Researcher: The target is the type III secretion low calcium response chaperone LcrH/SycD from Salmonella enterica.

Target sequence: MKKDPTLQQAHDTMRFFRRGGSLRMLLDDDVTQPLNTLYRYAMQLMEVKEFAGAARLFQLLTIYDAWSFDYWFRLGECCQAQKHWGEAIYAYGRAAQIKIDAPQAPWAAAECYLACG

Starting antibody Fv, numbered sequentially along each chain: VH: QVHLEESGGGLVKPGGSLRLSCVASGFTFSDSFMSWIRQAPGKGLEWLSYIVDDVVISSNADSMKGRFTISRDNARSSLYLQVHSLRVEDTAVYYCARLRLLLPEGTLIFEHWGQGTLVTVSS VL: QSALTQPPSASGTPGQRVTISCSGSSSNIGSNPVHWYQQLPGTAPKLLIYSNNNRPSGVPDRFSGSRSGTSASLAISGLRSEDEADYYCAALVRKSLRIVFGTGTKVTVL

Predicted structure:
Amino acid sequence: MKKDPTLQQAHDTMRFFRRGGSLRMLLDDDVTQPLNTLYRYAMQLMEVKEFAGAARLFQLLTIYDAWSFDYWFRLGECCQAQKHWGEAIYAYGRAAQIKIDAPQAPWAAAECYLACG
Amino acid sequence: QVHLEESGGGLVKPGGSLRLSCVASGFTFSDSFMSWIRQAPGKGLEWLSYIVDDVVISSNADSMKGRFTISRDNARSSLYLQVHSLRVEDTAVYYCARLRLLLPEGTLIFEHWGQGTLVTVSS
Amino acid sequence: QSALTQPPSASGTPGQRVTISCSGSSSNIGSNPVHWYQQLPGTAPKLLIYSNNNRPSGVPDRFSGSRSGTSASLAISGLRSEDEADYYCAALVRKSLRIVFGTGTKVTVL
């Protein structure tokens, strides 16, 4: 049987952190590649359910680009996974303002409203 | 009840190295953005670096050019600054500070400060 | 090296209004909120004004701030002897995540 590549990537990431691995990076003014690497690292943290750490990195990314749908949406997902409903609704609200015709963010905010009552 | 306490300052000769420490209490250290700032005697504040989990953002001033390394140990609620190739102009009080992200503005404030540790670089 | 520019000093007599300017560029103050820190003699700085004009709990309402264009201003009305301190502005630099302080202003109460 072929292994699911997504499952294998998640297992590899978990082994990295269990062995005490860490990612250290320095951001330069004019290089977009460090930001793409930061985004991928935050996504990997989400995949291993390190939602608090991922949220902090997406918060940093929203400082860099407050008009990124992806940064706000991913921040919302991290907050929602932690059951931080107010913070999730706020982040999804920001994402919805950026892409007003995309239903993903308003729909996710509604899920958070229903979960917190 | 938030408390930040710096240590590791002292007298060092030019070319030497020092490791500064900051022990934090009264908040969840692992959730926080942490920073080092310095102030030369009679001079203004100079932001050096901050760290978010494993990610470091540092000043790009020529005076700092790769000589300062920030790190953290969440198990010990501690922030560190390693200073290499010390120069007389590195003489300063070094402050540890807790940063807070403010939304919706998307900005950072130095919400809590330690009292600082003095580093003197002199021959 | 993009320190925000402040006058080195400002002074007034008790009861007067003192203002402190903070000049930057489109990449810092022009794009980002300004914060102010007070440093009393021999102590660490503390947050005084955040996001241009907001006071943290415990800061008297005689302290106020504003931002316009690439400049910001801190005003101290009803100057008191305990206001004698150094004052620093600070802001983020757009697209770099870096923080910059002003050069600092020493306020003297005459």

Modeller: All structures, and whether a mutation raises, lowers or preserves binding, are computed rather than measured.

Researcher: Does VH V52I, in CDR-H2, strengthen the antibody's hold on the target?

Modeller: No, predicted binding gets much weaker. V52 rests against the target's R56 and L60, whereas the isoleucine variant has no reliable pose. Isoleucine is just as hydrophobic but one carbon larger, so I infer that there is little room to spare here.

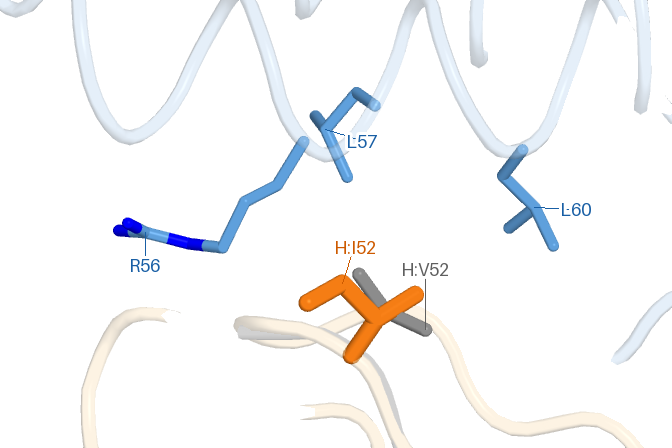
VH V52I overlaid on the baseline pose, with the old side chain gray, the new one orange and target residues R56, L57 and L60 blue. The close-ups each come from a single predicted structure, whose polar contacts are dashed; some don't hold up in repeat predictions, and the text doesn't count them.

Researcher: Does VH S30Y, in CDR-H1, favour or disfavour binding?

Modeller: It strongly disfavours binding in the prediction. S30 hydrogen-bonds through its backbone to target R56, and with tyrosine the complex becomes uncertain. That bond needs no particular side chain, so the large ring may act indirectly, by disturbing the loop.

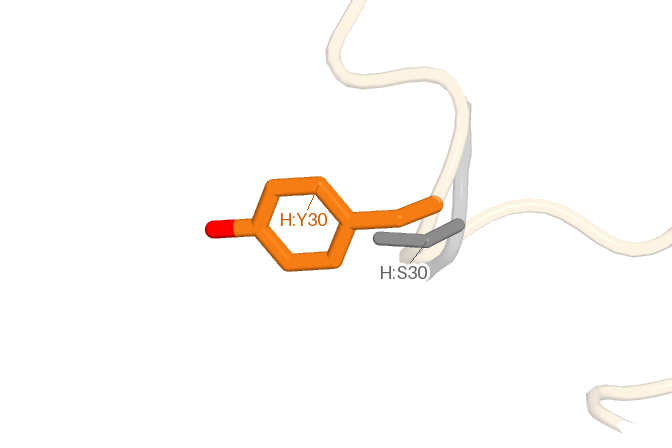
VH S30Y, with no target residue near enough to be drawn.

Researcher: If VL S96K, in CDR-L3, were the only difference from the baseline, would binding remain the same?

Modeller: No, it is predicted to fall sharply. Serine only grazes target Y64, and the lysine variant finds no dependable placement. A positive charge might seem to suit the target's nearby D29 and D30, so the contacts don't explain the loss.

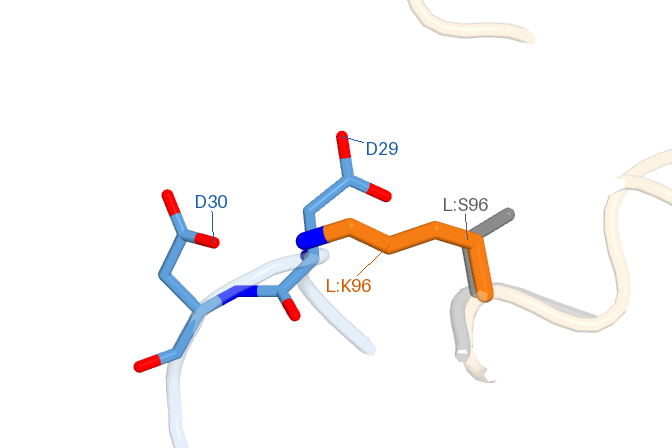
VL S96K overlaid on the baseline pose, with target D29 and D30.

Researcher: Can you tell me whether VH G106A, in CDR-H3, improves affinity?

Modeller: No, computed affinity drops steeply. G106 makes marginal contact with target I63, and with alanine the binding mode is unresolved. Glycine permits backbone angles and close approaches that even a methyl group hinders, and the loop may need that freedom.

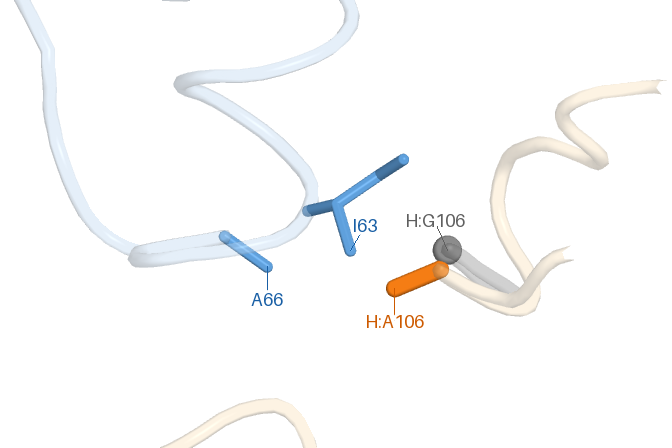
VH G106A overlaid on the baseline pose, with target I63 and A66.

Researcher: With VH S30F, does the antibody become less sticky toward the target?

Modeller: Yes, it is expected to be far less sticky. No trustworthy pose remains to show serine's backbone bond to target R56. Phenylalanine is tyrosine without the hydroxyl, so their shared bulk is the likelier problem.

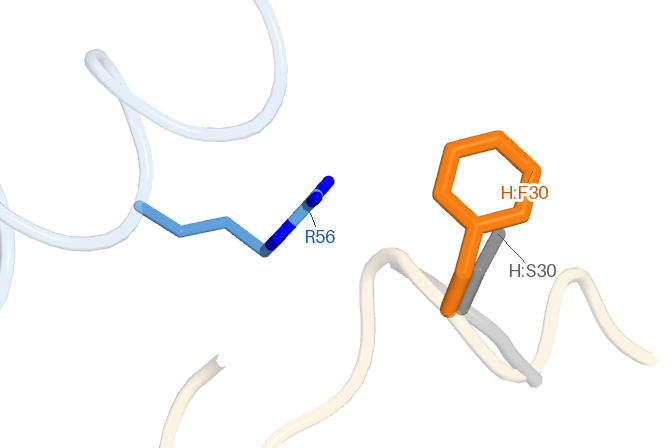
VH S30F overlaid on the baseline pose, with target R56.

Researcher: Does VH S30L strengthen binding?

Modeller: No, modelled binding weakens, though less severely than with the rings. Again the backbone bond to target R56 gives way to an uncertain complex. Every larger, more hydrophobic replacement here does worse, which suggests that this spot prefers something small and polar.

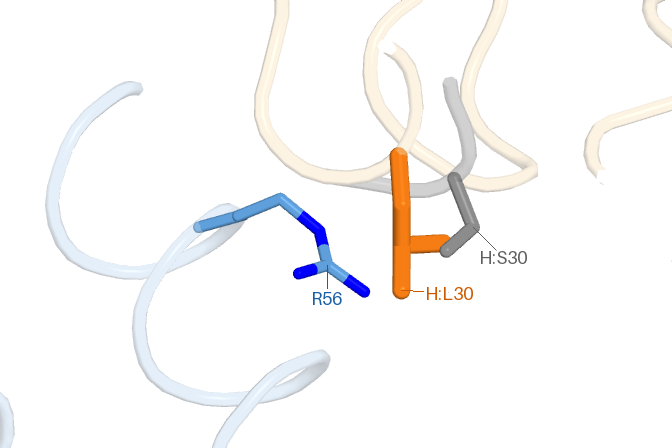
VH S30L, with target R56.

Researcher: Comment on whether VL L97G, in CDR-L3, favours or disfavours binding.

Modeller: It is predicted to disfavour binding heavily. L97 nestles against L60, I63 and Y64, a hydrophobic patch on a target helix. Glycine has no side chain to cover that patch and makes the loop more flexible, and either could explain why the variant has no convincing pose.

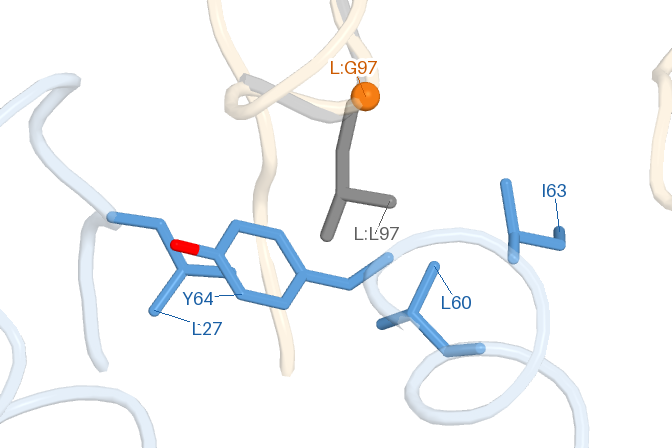
VL L97G overlaid on the baseline pose, with target L27, L60, I63 and Y64.

Researcher: Would binding stay the same with only VH D53S, in CDR-H2?

Modeller: No, the computed decrease is large. D53 lies against target R56 and forms a salt bridge with it, while the serine variant cannot be placed with confidence. Serine can hydrogen-bond but carries no charge, so the arginine probably needs an acidic partner here.

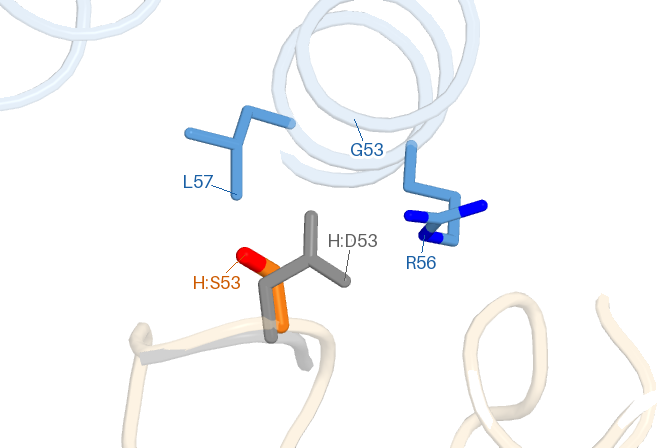
VH D53S overlaid on the baseline pose, with target G53, R56 and L57.

Researcher: Does VL L97V improve affinity?

Modeller: No, predicted affinity drops a long way. Leucine's contacts with target L60, I63 and Y64 again give way to an unreliable pose. Valine is hydrophobic but shorter, and branches closer to the backbone. Together with the glycine result, this suggests that leucine's reach and shape matter.

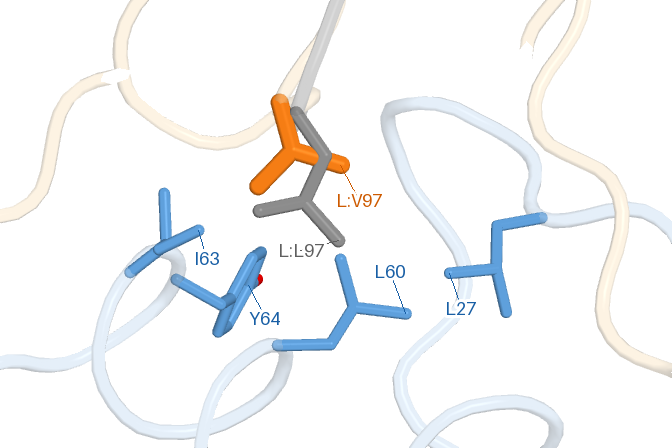
VL L97V overlaid on the baseline pose, with target L27, L60, I63 and Y64.

Researcher: Does VH L108T, in CDR-H3, make the antibody less sticky?

Modeller: No, it is modelled as about equally sticky. Leucine sits against target I63, which the smaller, more polar threonine only brushes, while VH V55 picks up contact with target L23. The leucine contact seems dispensable, but with no gain the baseline is still the starting design.

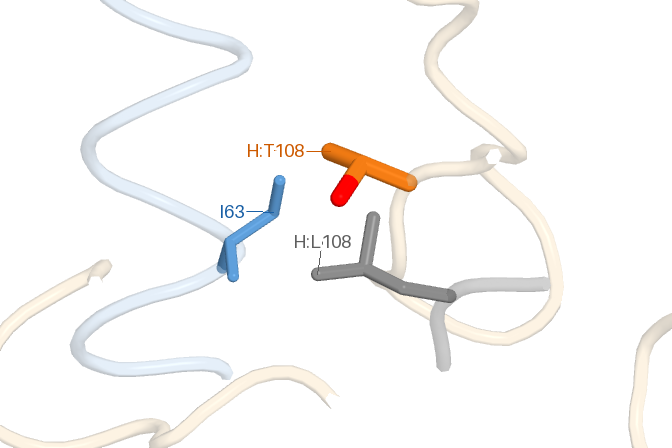
VH L108T, with target I63.

Researcher: Does VL S96T strengthen the hold on the target?

Modeller: Yes, it strengthens predicted binding and becomes the baseline. A faint contact with target Y64 is exchanged for an equally faint one with target L27. Meanwhile VH Y50 loses touch with target L60, and VH L108 with target I63, so the contacts don't account for the gain. Unlike lysine, threonine stays small and keeps a hydroxyl, and its branch may steady the loop.

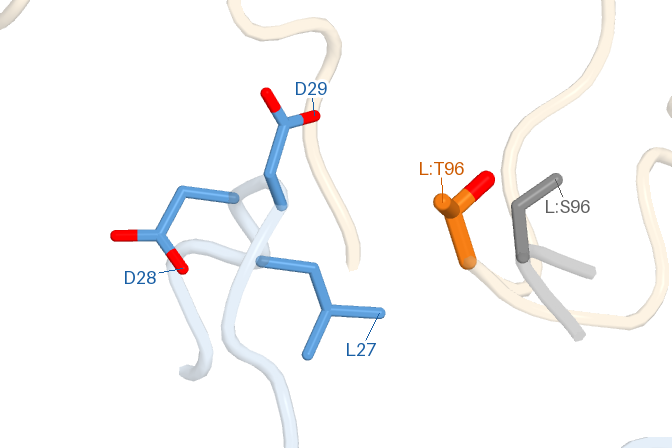
VL S96T, with target L27, D28 and D29.

Researcher: Does VH L101Y, in CDR-H3, favour or disfavour binding?

Modeller: It favours binding in the prediction, and joins VL S96T in the baseline. Tyrosine keeps leucine's packing against target Q59 and I63 and adds a hydrogen bond to target T62. A ring tipped with a hydroxyl plausibly suits this partly greasy, partly polar surface.

Elsewhere, VH Y50 regains target L60, VH L103 settles against target Y90, and the VH P104 backbone bonds to that same tyrosine. VL R94 gives up its packing and hydrogen bond with target I63. The benefit may therefore extend beyond the new bond to T62.

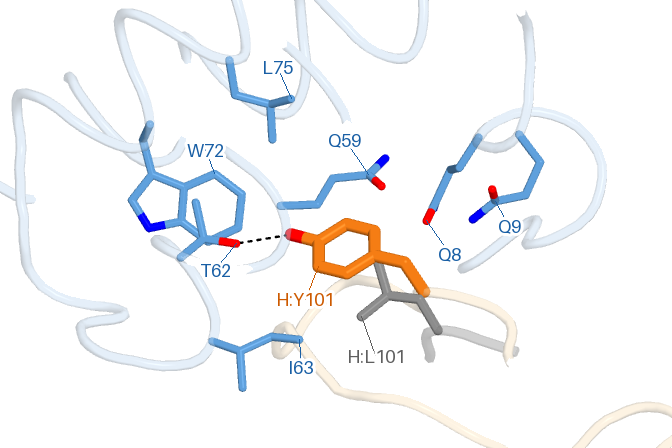
VH L101Y, with target Q8, Q9, Q59, T62, I63, W72 and L75.

Researcher: If VH T28P, in CDR-H1, were the only change to this baseline, would binding remain the same?

Modeller: Yes, it is expected to stay about the same. Neither threonine nor proline makes lasting contact with the target. The loop apparently tolerates proline's rigidity without profiting from it, and T28 stays.

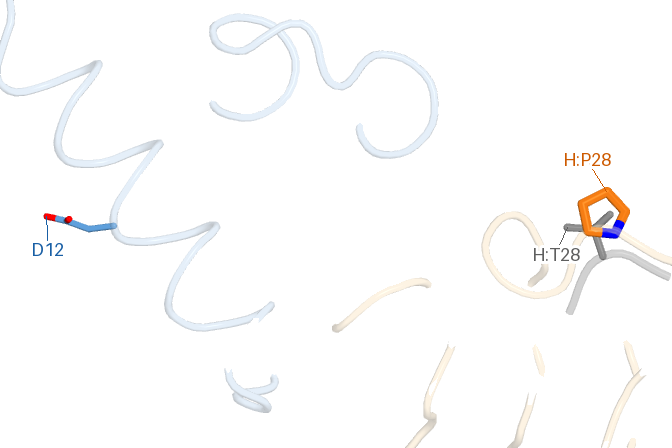
VH T28P, with target D12.

Researcher: Could you tell me whether VH E105H, in CDR-H3, improves affinity?

Modeller: No, computed affinity is roughly steady. Glutamate only skims target R94, and histidine has no persistent contact, so the negative charge seems to contribute little. VH D54 gains a salt bridge with target R18 and VH V56 meets target S22, while VL R98 loses its bond to the backbone of target L27. These shifts may offset one another, and the mutation is not kept.

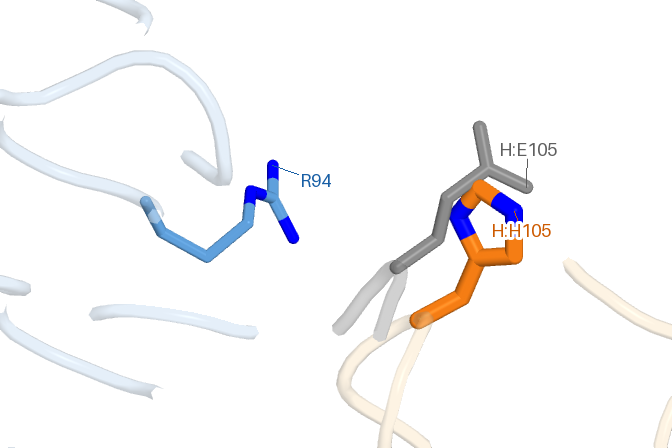
VH E105H, with target R94.

Researcher: With VH I57H, in CDR-H2, does the antibody become less sticky?

Modeller: Yes, much less sticky by prediction. In the baseline, I57 lies against target L27 and L60, whereas histidine yields no credible pose. A flat, polar ring is probably a poor replacement for an aliphatic side chain beside those leucines.

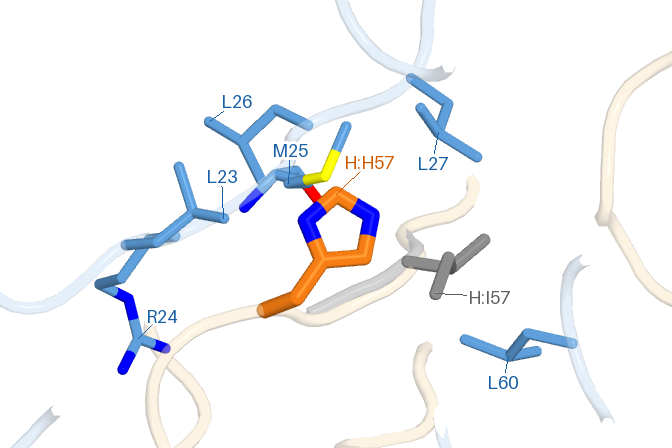
VH I57H overlaid on the baseline pose, with target L23, R24, M25, L26, L27 and L60.

Researcher: Does VH P104V, in CDR-H3, strengthen binding?

Modeller: Yes, modelled binding strengthens, and the mutation is carried forward. P104 leans on target Y90 and makes backbone hydrogen bonds to target Y90 and R94. Valine keeps the packing but loses those bonds, while neighbouring VH L103 gains contact with target E87. Releasing proline's constraint may let the loop settle better while keeping a nonpolar group against the tyrosine.

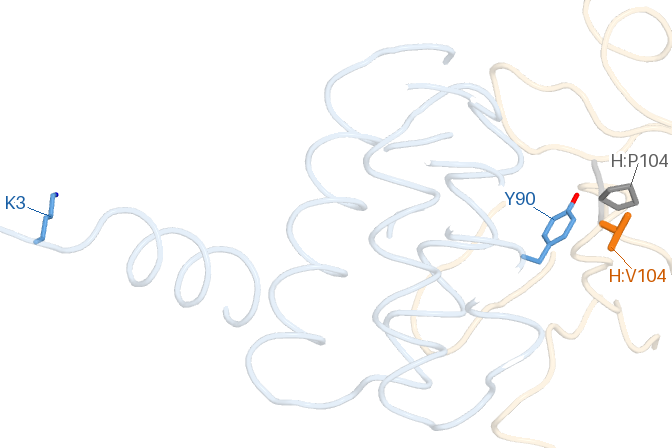
VH P104V, with target K3 and Y90.

Researcher: Comment on whether VL K95R, in CDR-L3, favours or disfavours binding.

Modeller: It does neither, according to the prediction. Both long, positively charged side chains lie against target Y64, so they appear interchangeable. Contact with target I63 passes from VL L92 to VL R94, and the baseline keeps its lysine.

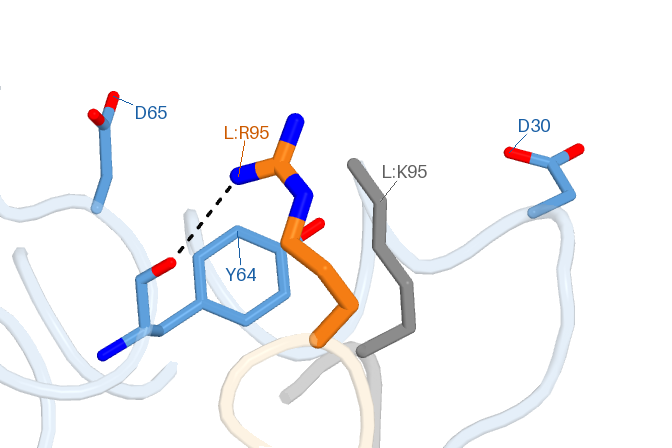
VL K95R, with target D30, Y64 and D65.

Researcher: Which design is best overall?

Modeller: The one combining VL S96T, VH L101Y and VH P104V. It is predicted to bind far better than the starting design, with a confidently modelled interface.

Its sequence is: VH: QVHLEESGGGLVKPGGSLRLSCVASGFTFSDSFMSWIRQAPGKGLEWLSYIVDDVVISSNADSMKGRFTISRDNARSSLYLQVHSLRVEDTAVYYCARLRYLLVEGTLIFEHWGQGTLVTVSS VL: QSALTQPPSASGTPGQRVTISCSGSSSNIGSNPVHWYQQLPGTAPKLLIYSNNNRPSGVPDRFSGSRSGTSASLAISGLRSEDEADYYCAALVRKTLRIVFGTGTKVTVL

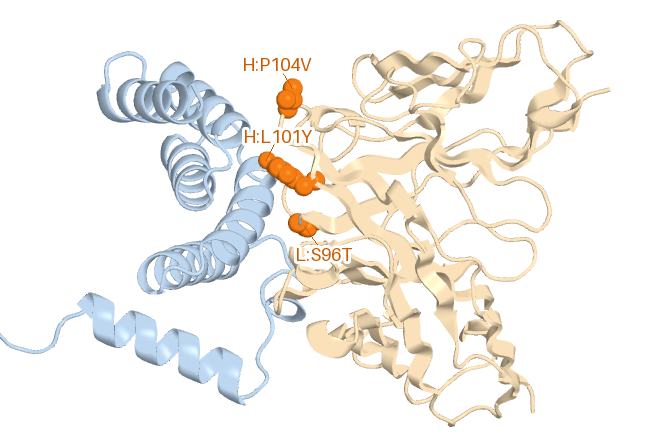
The whole final complex, with the target pale blue, the antibody pale orange and side chains that differ from the start as orange spheres.

Researcher: What does this target want from a binder?

Modeller: The predictions favour acidic partners for target R56, supplied by VH D31 and D53, and closely fitted hydrophobic cover for target L60, I63 and Y64. Valine suits VH 52 and leucine suits VL 97, with VH F33 and Y50 also resting on target L60. Isoleucine is preferred to histidine at VH 57, although it has no clear contact in the final model.

In CDR-H3, they favour tyrosine at VH 101, packing on target Q59 and I63 and bonding to T62, and valine at VH 104 against target Y90. Other contacts appear in the model but are not probed by mutation: VH L103 meets target W72, E87 and Y90, VH V55 covers target L23, L38 and L57, VH D54 bonds to target Y41, and VL R98 pairs with target D28.

Small residues are favoured at VH 30, VH 106 and VL 96, namely serine, glycine and threonine. The predictions argue against adding bulk at those positions or at VH 52, shortening VL L97, or removing the charge of VH D53. The substitutions at VH 28, 105 and 108 and VL 95 make little predicted difference.